Student: One residue stands out at this site: a tryptophan on the target, set among leucines, arginines and acidic side chains. The target is a PIN domain-containing protein from Pyrobaculum, and the binder is a nanobody. These are the sequences we begin from.
Target: MRVVVDASVVVKWAVPEPYSQEARKLRNDHLLGRVKAVAPPCLWLEVASALRKYVIRGVLPNDKALTAAELLYQTEVEIEEVDPRQVLATAVNQS
Starting binder: QVQLQESGGGLVQAGGSLRLSCAASGNSFSLFNMGWYRQAPGKEREFVAAIVLYGEILYADSVKGRFTISRDNAKNTVYLQMNSLKPEDTAVYYCASKRPRYWGQGTQVTVSS

The predicted pose of the binder on its target:
């Protein structure tokens, strides 16, 4: 089963938050192969931005944010590749 | 580069126990998701257990309560303690990292009924 994830979900896999139980379950289902987490190509840049915000706010030390980024990358969320020509053709046809 | 070497496999009767070891060497062994996988003949390789994010531990449902994964960071070694073994646990067991993906050579575990 494929599940689309974004940076706000994926960041919760590595940081403590009040709602992390649902995010942790999804992470574990992905790691166990029960679901296939997929995301658009910008995922890792957006994850880095989210972790940076935690560092700036003092919620997460910088060394822990770097560790979290590495661990999240190693979860192997699949990047869904989108053909730019198909995206452009779709946008033109909808105008 | 990282090299992974499994040991501790063998022949054991059902209900018995084995302890597998995975020794890692190389300068990039640090803070990655280390895990155990297994492959029975004619089947796809399947997940068994892993140490993930900040030391959290995951088990496949089929081994939960019987297997225990642990690590000794000073020795760069990950262990799999396998108790209450069943014939369906028979497989080649592999130690692996994820990104970059490295696999060990595998160690055979055979559980006789």
């Amino acid at each position: 089963m494929r599940v689309v994830v974004d940076a706000s979900v994926v960041v919760k896999w590595a940081v403590p938050e009040p709602y992390s139980q649902e995010a942790r379950k999804l992470r574990n289902d992905h790691l166990l192969g029960r679901v296939k987490a997929v995301a658009p190509p910008c995922l890792w840049l957006e994850v880095a931005s989210a972790l940076r915000k935690y560092v700036i706010r003092g919620v997460l030390p910088n060394d822990k944010a770097l560790t979290a980024a590495e661990l999240l990358y190693q979860t192997e969320v699949e990047i869904e590749e989108v053909d730019p020509r198909q995206v452009l053709a779709t946008a033109v046809n909808q105008s | 580069q990282v090299q992974l070497q499994e040991s501790g496999g063998g022949l054991v009767q059902a209900g018995g126990s084995l302890r597998l070891s995975c020794a890692a060497s190389g300068n990039s062994f640090s803070l990655f998701n280390m895990g155990w996988y297994r492959q029975a003949p004619g089947k796809e390789r399947e997940f068994v257990a892993a140490i993930v994010l900040y030391g959290e531990i995951l088990y496949a449902d089929s081994v939960k309560g019987r297997f225990t994964i642990s690590r000794d960071n000073a020795k760069n070694t990950v262990y799999l303690q396998m108790n209450s073994l069943k014939p369906e646990d028979t497989a080649v067991y592999y130690c692996a990292s994820k990104r970059p993906r490295y696999w060990g050579q595998g160690t055979q575990v055979t559980v006789s009924s």
How should I read what follows?

Tutor: That tryptophan is the target's Trp13. Nearby lie its Leu31, Leu32 and Leu71, the basic Arg24 and Arg27, and the acidic Glu70 and Glu76. Numbers simply count along each chain, not by an antibody scheme. Structures and outcomes alike come from computation on modelled interfaces, not from experiment, so whether any design really binds is unknown. Each step changes the incumbent, the best design so far.

Student: The first step takes two neighbours in the binder's first loop, CDR1: Phe32 to Tyr and Asn33 to Leu. Should we expect the binder to improve?

Tutor: Yes, a plain improvement is predicted, and both mutations are kept. The starting binder can't be placed reliably, so there is no trustworthy "before". Afterwards, Leu33 lies against the target's Gln74 and Thr75, and its backbone hydrogen-bonds to Gln74. Tyr32 only grazes Gln74. Leucine's greasy side chain probably suits this surface better than polar asparagine, but the two changes came together.

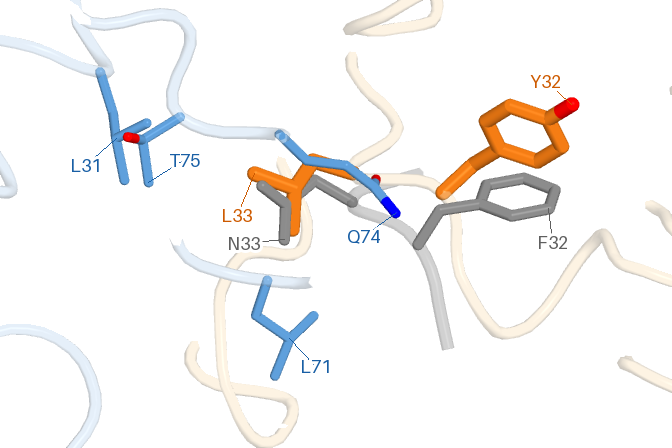
Phe32 to Tyr and Asn33 to Leu near the target's Leu31, Leu71, Gln74 and Thr75, with old side chains gray, new ones orange and target residues blue. Only one of the repeated predictions is pictured each time, with dashes for its possible hydrogen bonds; a bond that most other predictions lack is treated as absent in the text.

Student: Now Tyr32 to Leu, together with Leu58 to Ser in CDR2, the second loop. Does the pair compromise binding relative to the incumbent?

Tutor: No, it is predicted to match it, so the incumbent stays. Leu32 gains contact with the target's Leu31, Gln74 and Thr75. Ser58 gives up Leu58's hold on the target's Asn28 and Leu32, keeping only a light touch on Leu32 and Arg34. The binder also shifts, and two backbone hydrogen bonds to Gln74 disappear, from binder residues 31 and 33. Gains and losses may roughly cancel.

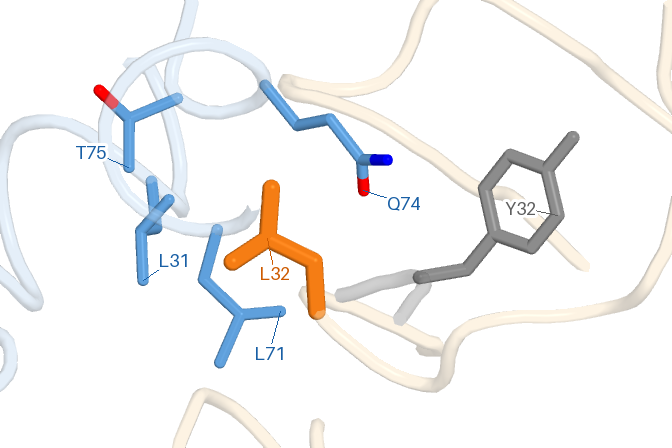
Tyr32 to Leu beside the target's Leu31, Leu71, Gln74 and Thr75, with the old binder laid onto the new pose.

Student: Next, Leu31 to Phe in CDR1 and Arg101 to His in CDR3, the third loop. How would you describe the impact on binding?

Tutor: Negligible, most likely, and the incumbent stays. The binder's Leu31 had a backbone hydrogen bond to Gln74; Phe31 has no steady contact. Arg101 formed a salt bridge with the target's Glu76, which His101 replaces with a hydrogen bond. Leu33 also loses its contacts with Gln74 and Thr75. The contacts alone don't explain why so much loss costs so little.

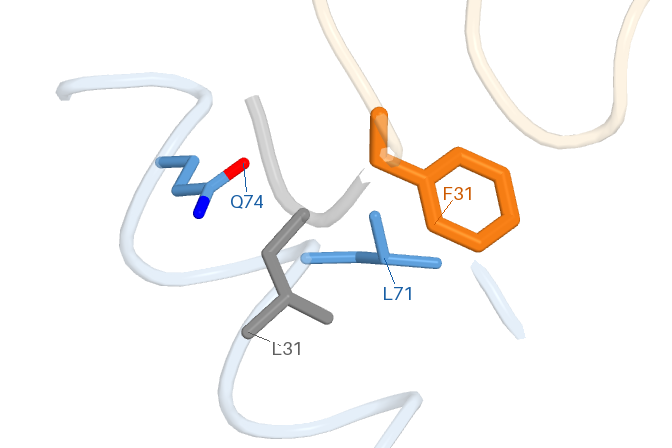
Leu31 to Phe on the binder, near the target's Leu71 and Gln74.

Student: What about Leu31 to Val with Leu58 to Asn? Should we expect an improvement?

Tutor: No, expect a decline; the incumbent stays. The model no longer places the binder reliably, so only the old contacts can be read: the backbone bond from the binder's Leu31 to Gln74, and Leu58 against the target's Asn28 and Leu32. Polar asparagine is probably a weaker partner for Leu32 than leucine was, though either mutation could be responsible.

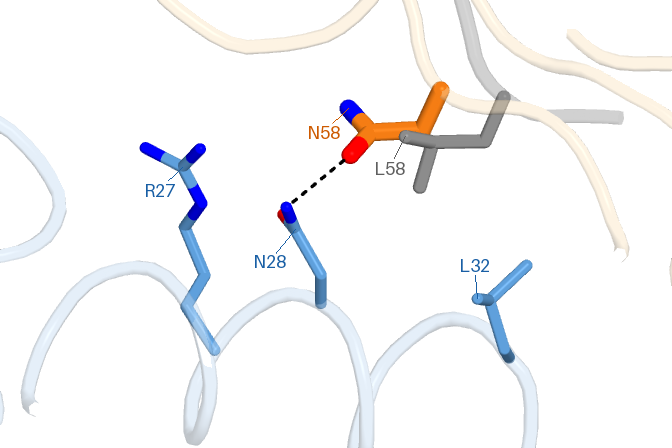
Leu58 to Asn near the target's Arg27, Asn28 and Leu32.

Student: The next step combines Tyr32 to Trp in CDR1 with Leu58 to Ala in CDR2. Does that compromise binding?

Tutor: Yes, the prediction is a plain loss, and the incumbent stays. Tyr32 was only grazing Gln74, so it had little contact to lose. Leu58 had more, against Asn28 and Leu32, and alanine is probably too small to replace it. With no dependable pose for the variant, Trp32's part remains unclear.

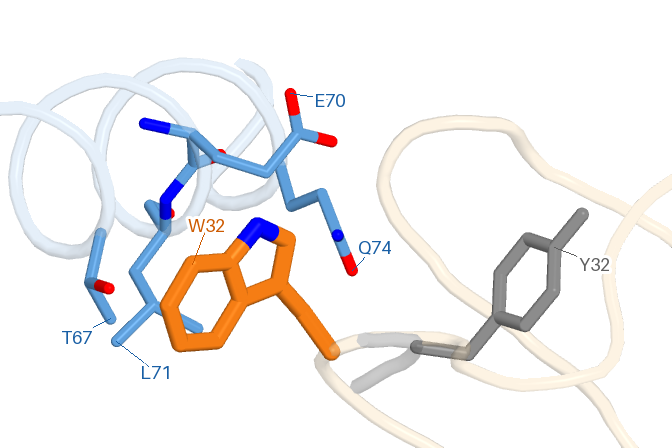
Tyr32 to Trp near the target's Thr67, Glu70, Leu71 and Gln74, with the variant laid onto the earlier design's pose.

Student: Consider Glu56 to Tyr in CDR2 and Arg99 to Met in CDR3. What impact would you describe?

Tutor: Strongly negative, most likely, so neither is kept. Glu56 formed salt bridges with the target's Arg24 and Arg27 and a hydrogen bond to Asn28. Arg99 lay against the target's Tyr73. Tyrosine carries no negative charge to offer those two arginines, which probably hurts. The new pose is uncertain, and the share due to Met99 can't be separated.

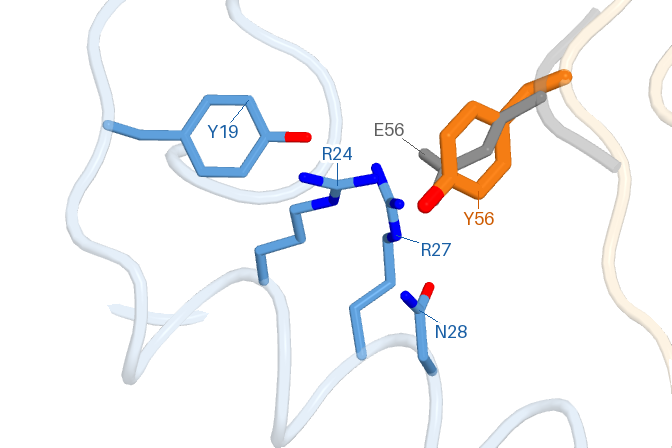
Glu56 to Tyr among the target's Tyr19, Arg24, Arg27 and Asn28, with the variant laid onto the earlier design's pose.

Student: Leu58 to Gly and Arg101 to Leu come next, in CDR2 and CDR3. Would they improve the binder?

Tutor: No, a decline is predicted, and the incumbent stays. Glycine has no side chain to rest against Asn28 and Leu32 as Leu58 did, and Leu101 has no charge to pair with Glu76 as Arg101 did. Either loss might matter; the model gives no reliable new interface to tell them apart.

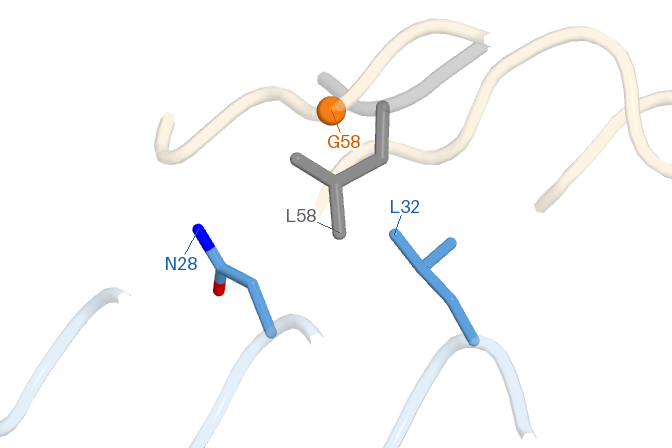
Leu58 to Gly near the target's Asn28 and Leu32.

Student: Now Leu33 to Ile in CDR1 plus Tyr54 to Asp in CDR2. Does this pair compromise binding relative to the incumbent?

Tutor: Yes, it is predicted to be worse, and the incumbent stays. Leu33 touched Gln74 and Thr75 and made its backbone bond to Gln74. Tyr54 lay against the target's Ala14, Pro16 and Leu71, and its side chain hydrogen-bonded to Ala14's backbone. A small, charged aspartate probably suits that mostly greasy patch poorly. Ile33's effect can't be isolated, and the new pose is unreliable.

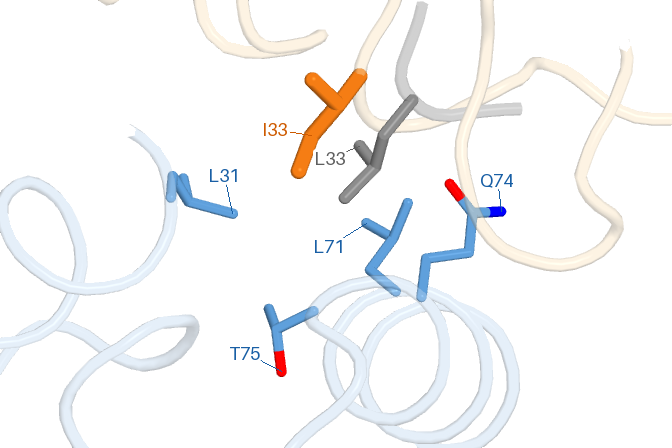
Leu33 to Ile near the target's Leu31, Leu71, Gln74 and Thr75.

Student: Staying in CDR2, take Tyr54 to Pro and Leu58 to Tyr. How would they affect binding?

Tutor: Very negatively, most likely; neither is carried forward. Proline can't supply the side-chain hydrogen bond that Tyr54 gave Ala14's backbone, and it is a smaller partner for Pro16 and Leu71. Tyr58 replaces a leucine that had settled against Asn28 and Leu32. The variant has no trustworthy pose, so how the blame divides is unknown.

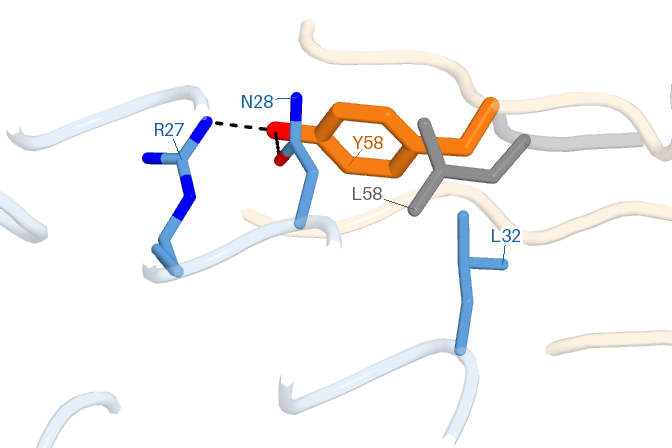
Leu58 to Tyr near the target's Arg27, Asn28 and Leu32.

Student: Suppose we change Tyr54 to Gly in CDR2 and Lys98 to Gly in CDR3. Is an improvement likely?

Tutor: No, expect a decline, with the incumbent unchanged. Both glycines remove a side chain that was in use: Tyr54 against Ala14, Pro16 and Leu71, and Lys98 in a salt bridge with Glu76. Losing both contacts is a plausible reason, though the variant's own interface can't be modelled dependably.

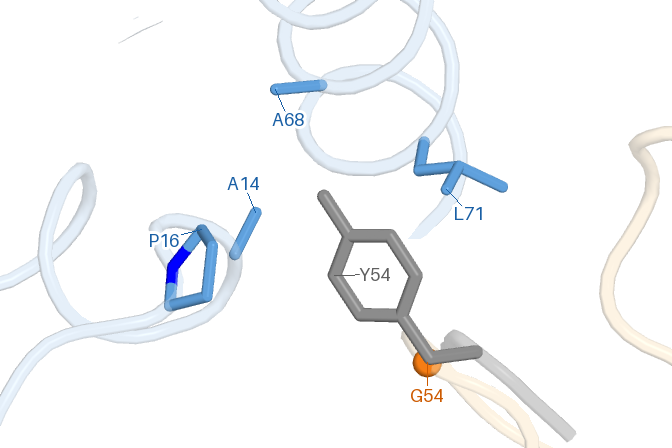
Tyr54 to Gly near the target's Ala14, Pro16, Ala68 and Leu71.

Student: The next pair is Leu31 to Met in CDR1 and Glu56 to Gln in CDR2. Does it compromise binding?

Tutor: Yes, a plain loss is predicted, and the incumbent stays. Glutamine is close to glutamate in size but neutral, so it can't form the salt bridges Glu56 made with Arg24 and Arg27. That is a likely cause, but not a proven one: the binder's Leu31, with its backbone bond to Gln74, changed too, and the new pose is unsure.

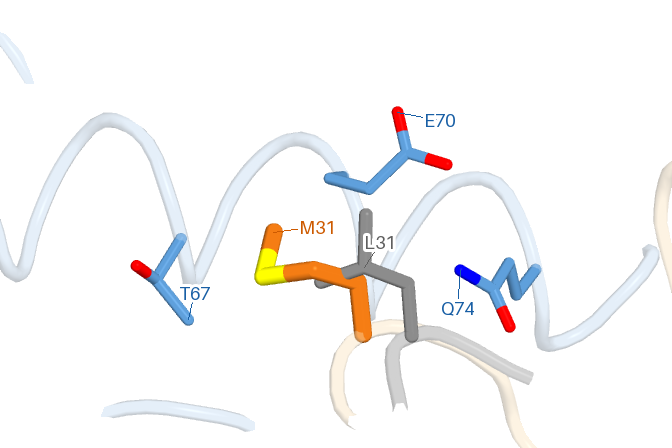
Leu31 to Met on the binder, near the target's Thr67, Glu70 and Gln74.

Student: Let's try Leu33 to Asp in CDR1 with Leu58 to Trp in CDR2. What impact would that have?

Tutor: Negative by a wide margin, most likely, and the incumbent stays. Aspartate puts a charge where greasy Leu33 touched Gln74 and Thr75, a probable mismatch. Trp58 is much larger than the leucine that sat against Asn28 and Leu32. Without a reliable pose, the two effects can't be weighed separately.

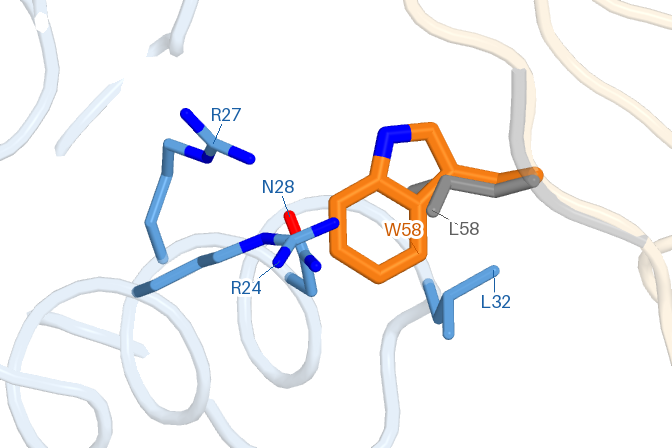
Leu58 to Trp near the target's Arg24, Arg27, Asn28 and Leu32, with the variant laid onto the earlier design's pose.

Student: Two more in CDR2: Val52 to Pro and Tyr54 to Glu. Would the binder improve?

Tutor: No, a large decline is expected, so both are dropped. Val52 had been touching the target's Leu31, while Tyr54 held Ala14, Pro16 and Leu71. Glutamate brings a charge to that mostly greasy patch, which probably counts against it. Pro52 may contribute as well; the uncertain pose leaves that open.

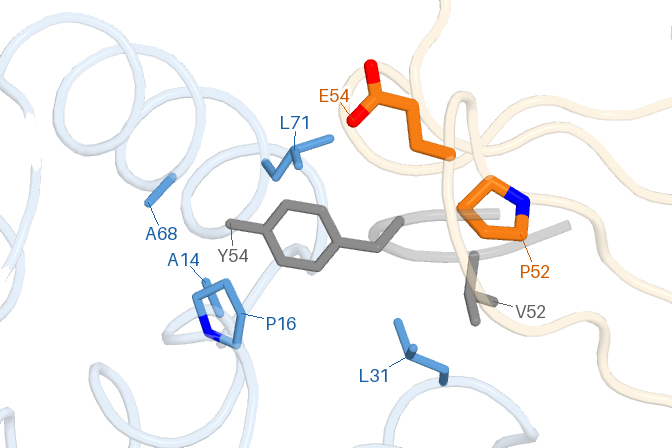
Val52 to Pro and Tyr54 to Glu near the target's Ala14, Pro16, Leu31, Ala68 and Leu71, with the variant laid onto the earlier design's pose.

Student: Now Tyr54 to Leu and Ile57 to Thr, again in CDR2. Does this compromise binding relative to the incumbent?

Tutor: No, it is predicted to be a plain improvement, and both mutations join the incumbent. Leu54 loses the hydrogen bond to Ala14's backbone but still lies against Ala14 and Pro16, adding Val15. Nearby, binder Leu53 gains Trp13 and a backbone hydrogen bond to Arg27, and Leu33 reaches Leu71. Glu56 loses its bond to Asn28. Leucine probably suits the greasy patch; residue 57 has no steady contact before or after, so its role is unclear.

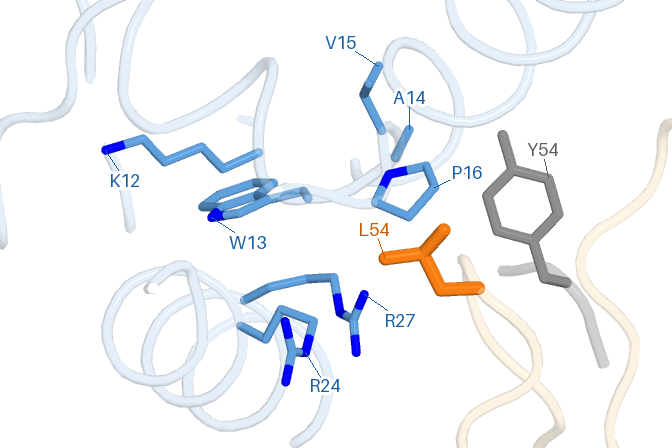
Tyr54 to Leu near the target's Lys12, Trp13, Ala14, Val15, Pro16, Arg24 and Arg27.

Student: From this new incumbent, take Leu53 to Trp and Leu58 to Trp, both in CDR2. How would you describe the impact?

Tutor: Strongly negative, most likely; the incumbent stays. Leu53 was nestled among Trp13, Ala14, Arg27, Leu71, Leu72 and Thr75, and Leu58 touched Asn28, Leu31 and Leu32 on the target. Two much bulkier side chains probably don't fit where the leucines did, but no dependable pose shows which one does the harm.

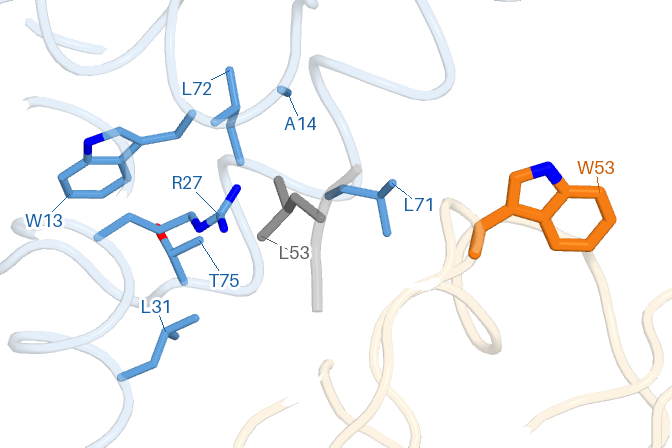
Leu53 to Trp among the target's Trp13, Ala14, Arg27, Leu31, Leu71, Leu72 and Thr75, with the variant laid onto the earlier design's pose.

Student: What if Leu53 becomes Gly in CDR2 while Lys98 becomes Met in CDR3? Should we expect an improvement?

Tutor: Yes, a large one is predicted, and both are kept. On contacts alone this is surprising: Gly53 only brushes Trp13, Arg27 and Leu71, and Lys98's salt bridge with Glu76 is gone. But the binder shifts. Met98 now meets the target's Leu31, Tyr32 reaches Thr67 and Glu70, and Ser30's backbone bonds to Gln74, while residues 31 and 33 lose their backbone bonds there. Removing Leu53's bulk may permit the new fit, though the pair can't be split.

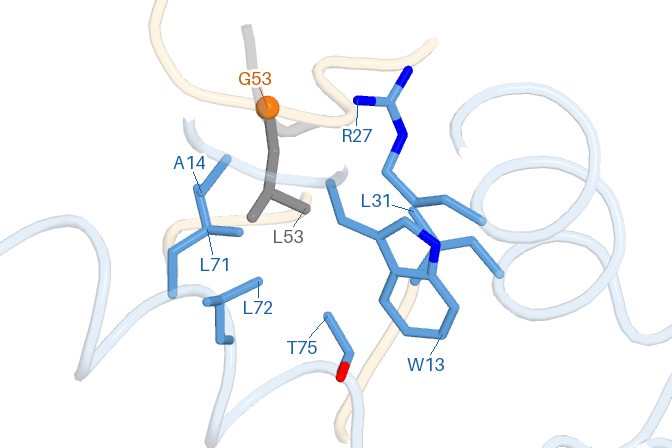
Leu53 to Gly among the target's Trp13, Ala14, Arg27, Leu31, Leu71, Leu72 and Thr75.

Student: With that as incumbent, try Tyr32 to Phe in CDR1 and Met98 to Gly in CDR3. Does this compromise binding?

Tutor: Yes, severely, by prediction, so neither is kept. Tyr32 lay against Thr67, Glu70, Leu71 and Gln74, with a backbone bond to Gln74. Phe32 instead meets Arg27, Leu31, Leu71 and Thr75, without that bond. Gly98 has no side chain to meet Leu31, a likely part of the loss. Val52's backbone bond to Arg27 and Arg99's contact with Thr75 also vanish.

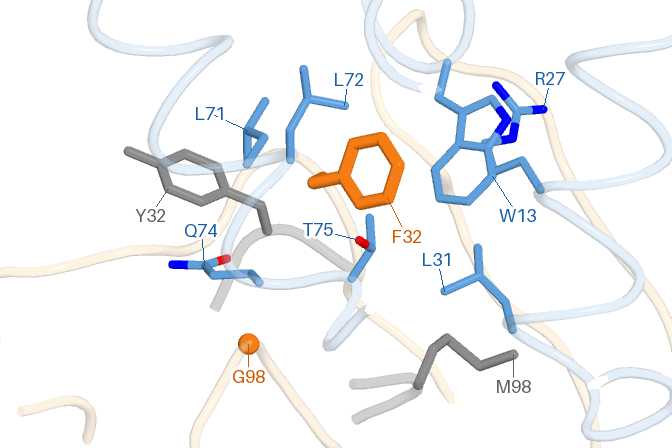
Tyr32 to Phe and Met98 to Gly near the target's Trp13, Arg27, Leu31, Leu71, Leu72, Gln74 and Thr75.

Student: Next, Ser30 to His and Tyr32 to Ala, both in CDR1. What would the impact be?

Tutor: Strongly negative, most likely, and the incumbent stays. Both positions keep their backbone hydrogen bonds to Gln74. What disappears is Tyr32's side-chain contact with Thr67, Glu70, Leu71 and Gln74, which small alanine can't replace. That is the likelier reason, although His30 changed at the same time.

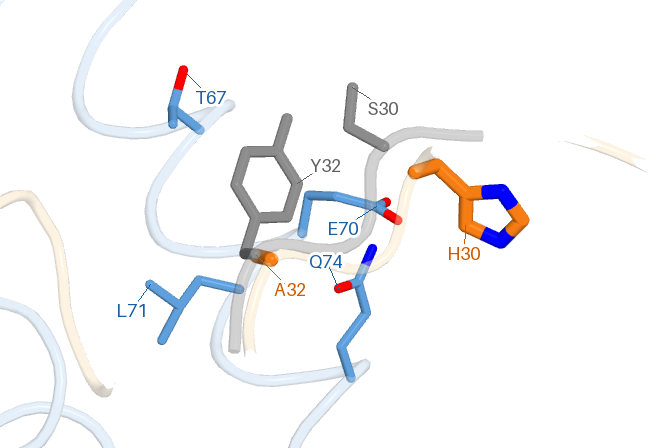
Ser30 to His and Tyr32 to Ala near the target's Thr67, Glu70, Leu71 and Gln74.

Student: And Leu31 to His with Tyr32 to Gln, also in CDR1? Would the binder improve?

Tutor: No, expect a large decline; the incumbent stays. Residue 31 grazes Gln74 before and after. Gln32 keeps the backbone bond to Gln74 but loses the side-chain contacts Tyr32 had, probably because it lacks the aromatic ring. Arg99 also lets go of Thr75. His31 may still play some part.

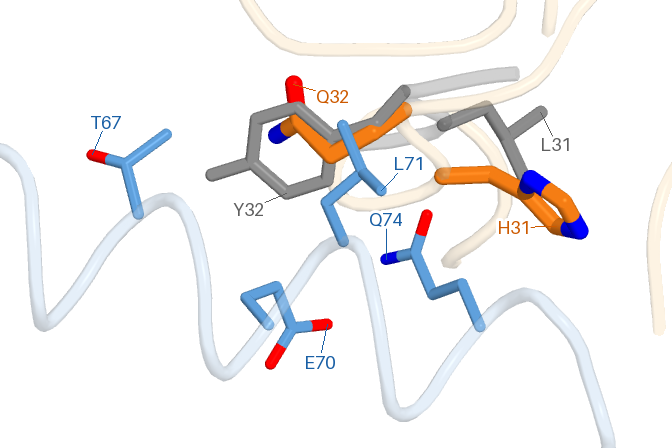
Leu31 to His and Tyr32 to Gln on the binder, near the target's Thr67, Glu70, Leu71 and Gln74.

Student: So which design finishes as the overall best?

Tutor: The one that gained Gly53 and Met98, on top of Tyr32, Leu33, Leu54 and Thr57. It is predicted to be far better than the starting binder, with a confidently modelled interface.
Final binder: QVQLQESGGGLVQAGGSLRLSCAASGNSFSLYLMGWYRQAPGKEREFVAAIVGLGETLYADSVKGRFTISRDNAKNTVYLQMNSLKPEDTAVYYCASMRPRYWGQGTQVTVSS

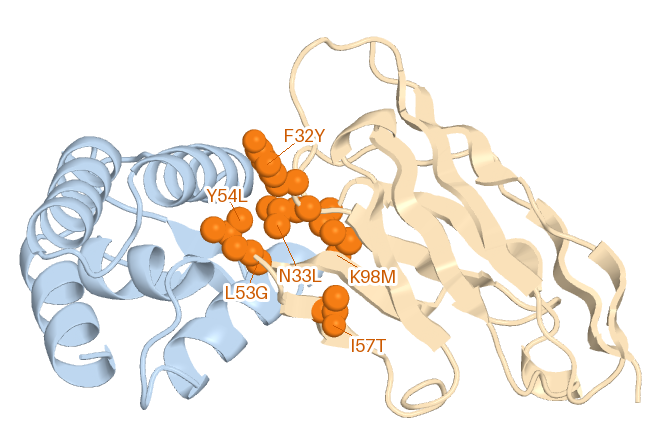
The whole final complex, with the target pale blue, the binder pale orange and the side chains that differ from the start shown as orange spheres.

Student: What, then, does this target want from a binder?

Tutor: In CDR1, the predictions favor tyrosine at 32, lying against Thr67, Glu70, Leu71 and Gln74. In the final pose, Phe, Ala and Gln there all came with large losses, each alongside another change. At 33 they favor leucine, against Leu31, Leu71, Gln74 and Thr75; steps with Ile or Asp fared worse.

Student: And in CDR2?

Tutor: Keep glutamate at 56, whose negative charge pairs with Arg24 and Arg27; both steps that removed it lost ground. Leucine is favored at 54, now against Ala68 and Leu71, while steps with Asp, Glu, Gly or Pro declined. Leucine also looks best at 58, beside Asn28 and Leu32: larger aromatics came with large losses, and of the smaller replacements only serine, paired with another change, broke even. At 53, glycine is favored and tryptophan is not. Val52 touches Arg27 and Leu31, and the one step that put proline there failed badly.

Student: That leaves CDR3.

Tutor: Methionine at 98 gives Leu31 a greasy partner, and glycine there is best avoided. Arg99 hydrogen-bonds to His30's backbone and lies against Thr75 and Glu76, so it is worth keeping, though its only replacement was tested together with the loss of Glu56. Overall, the predictions favor greasy side chains of modest size for the leucines, a negative charge for the arginine pair and a tyrosine beside Gln74. They warn against charge on the greasy patches and bulk at 53 and 58. Because mutations always came in pairs, each single-position lesson remains an inference.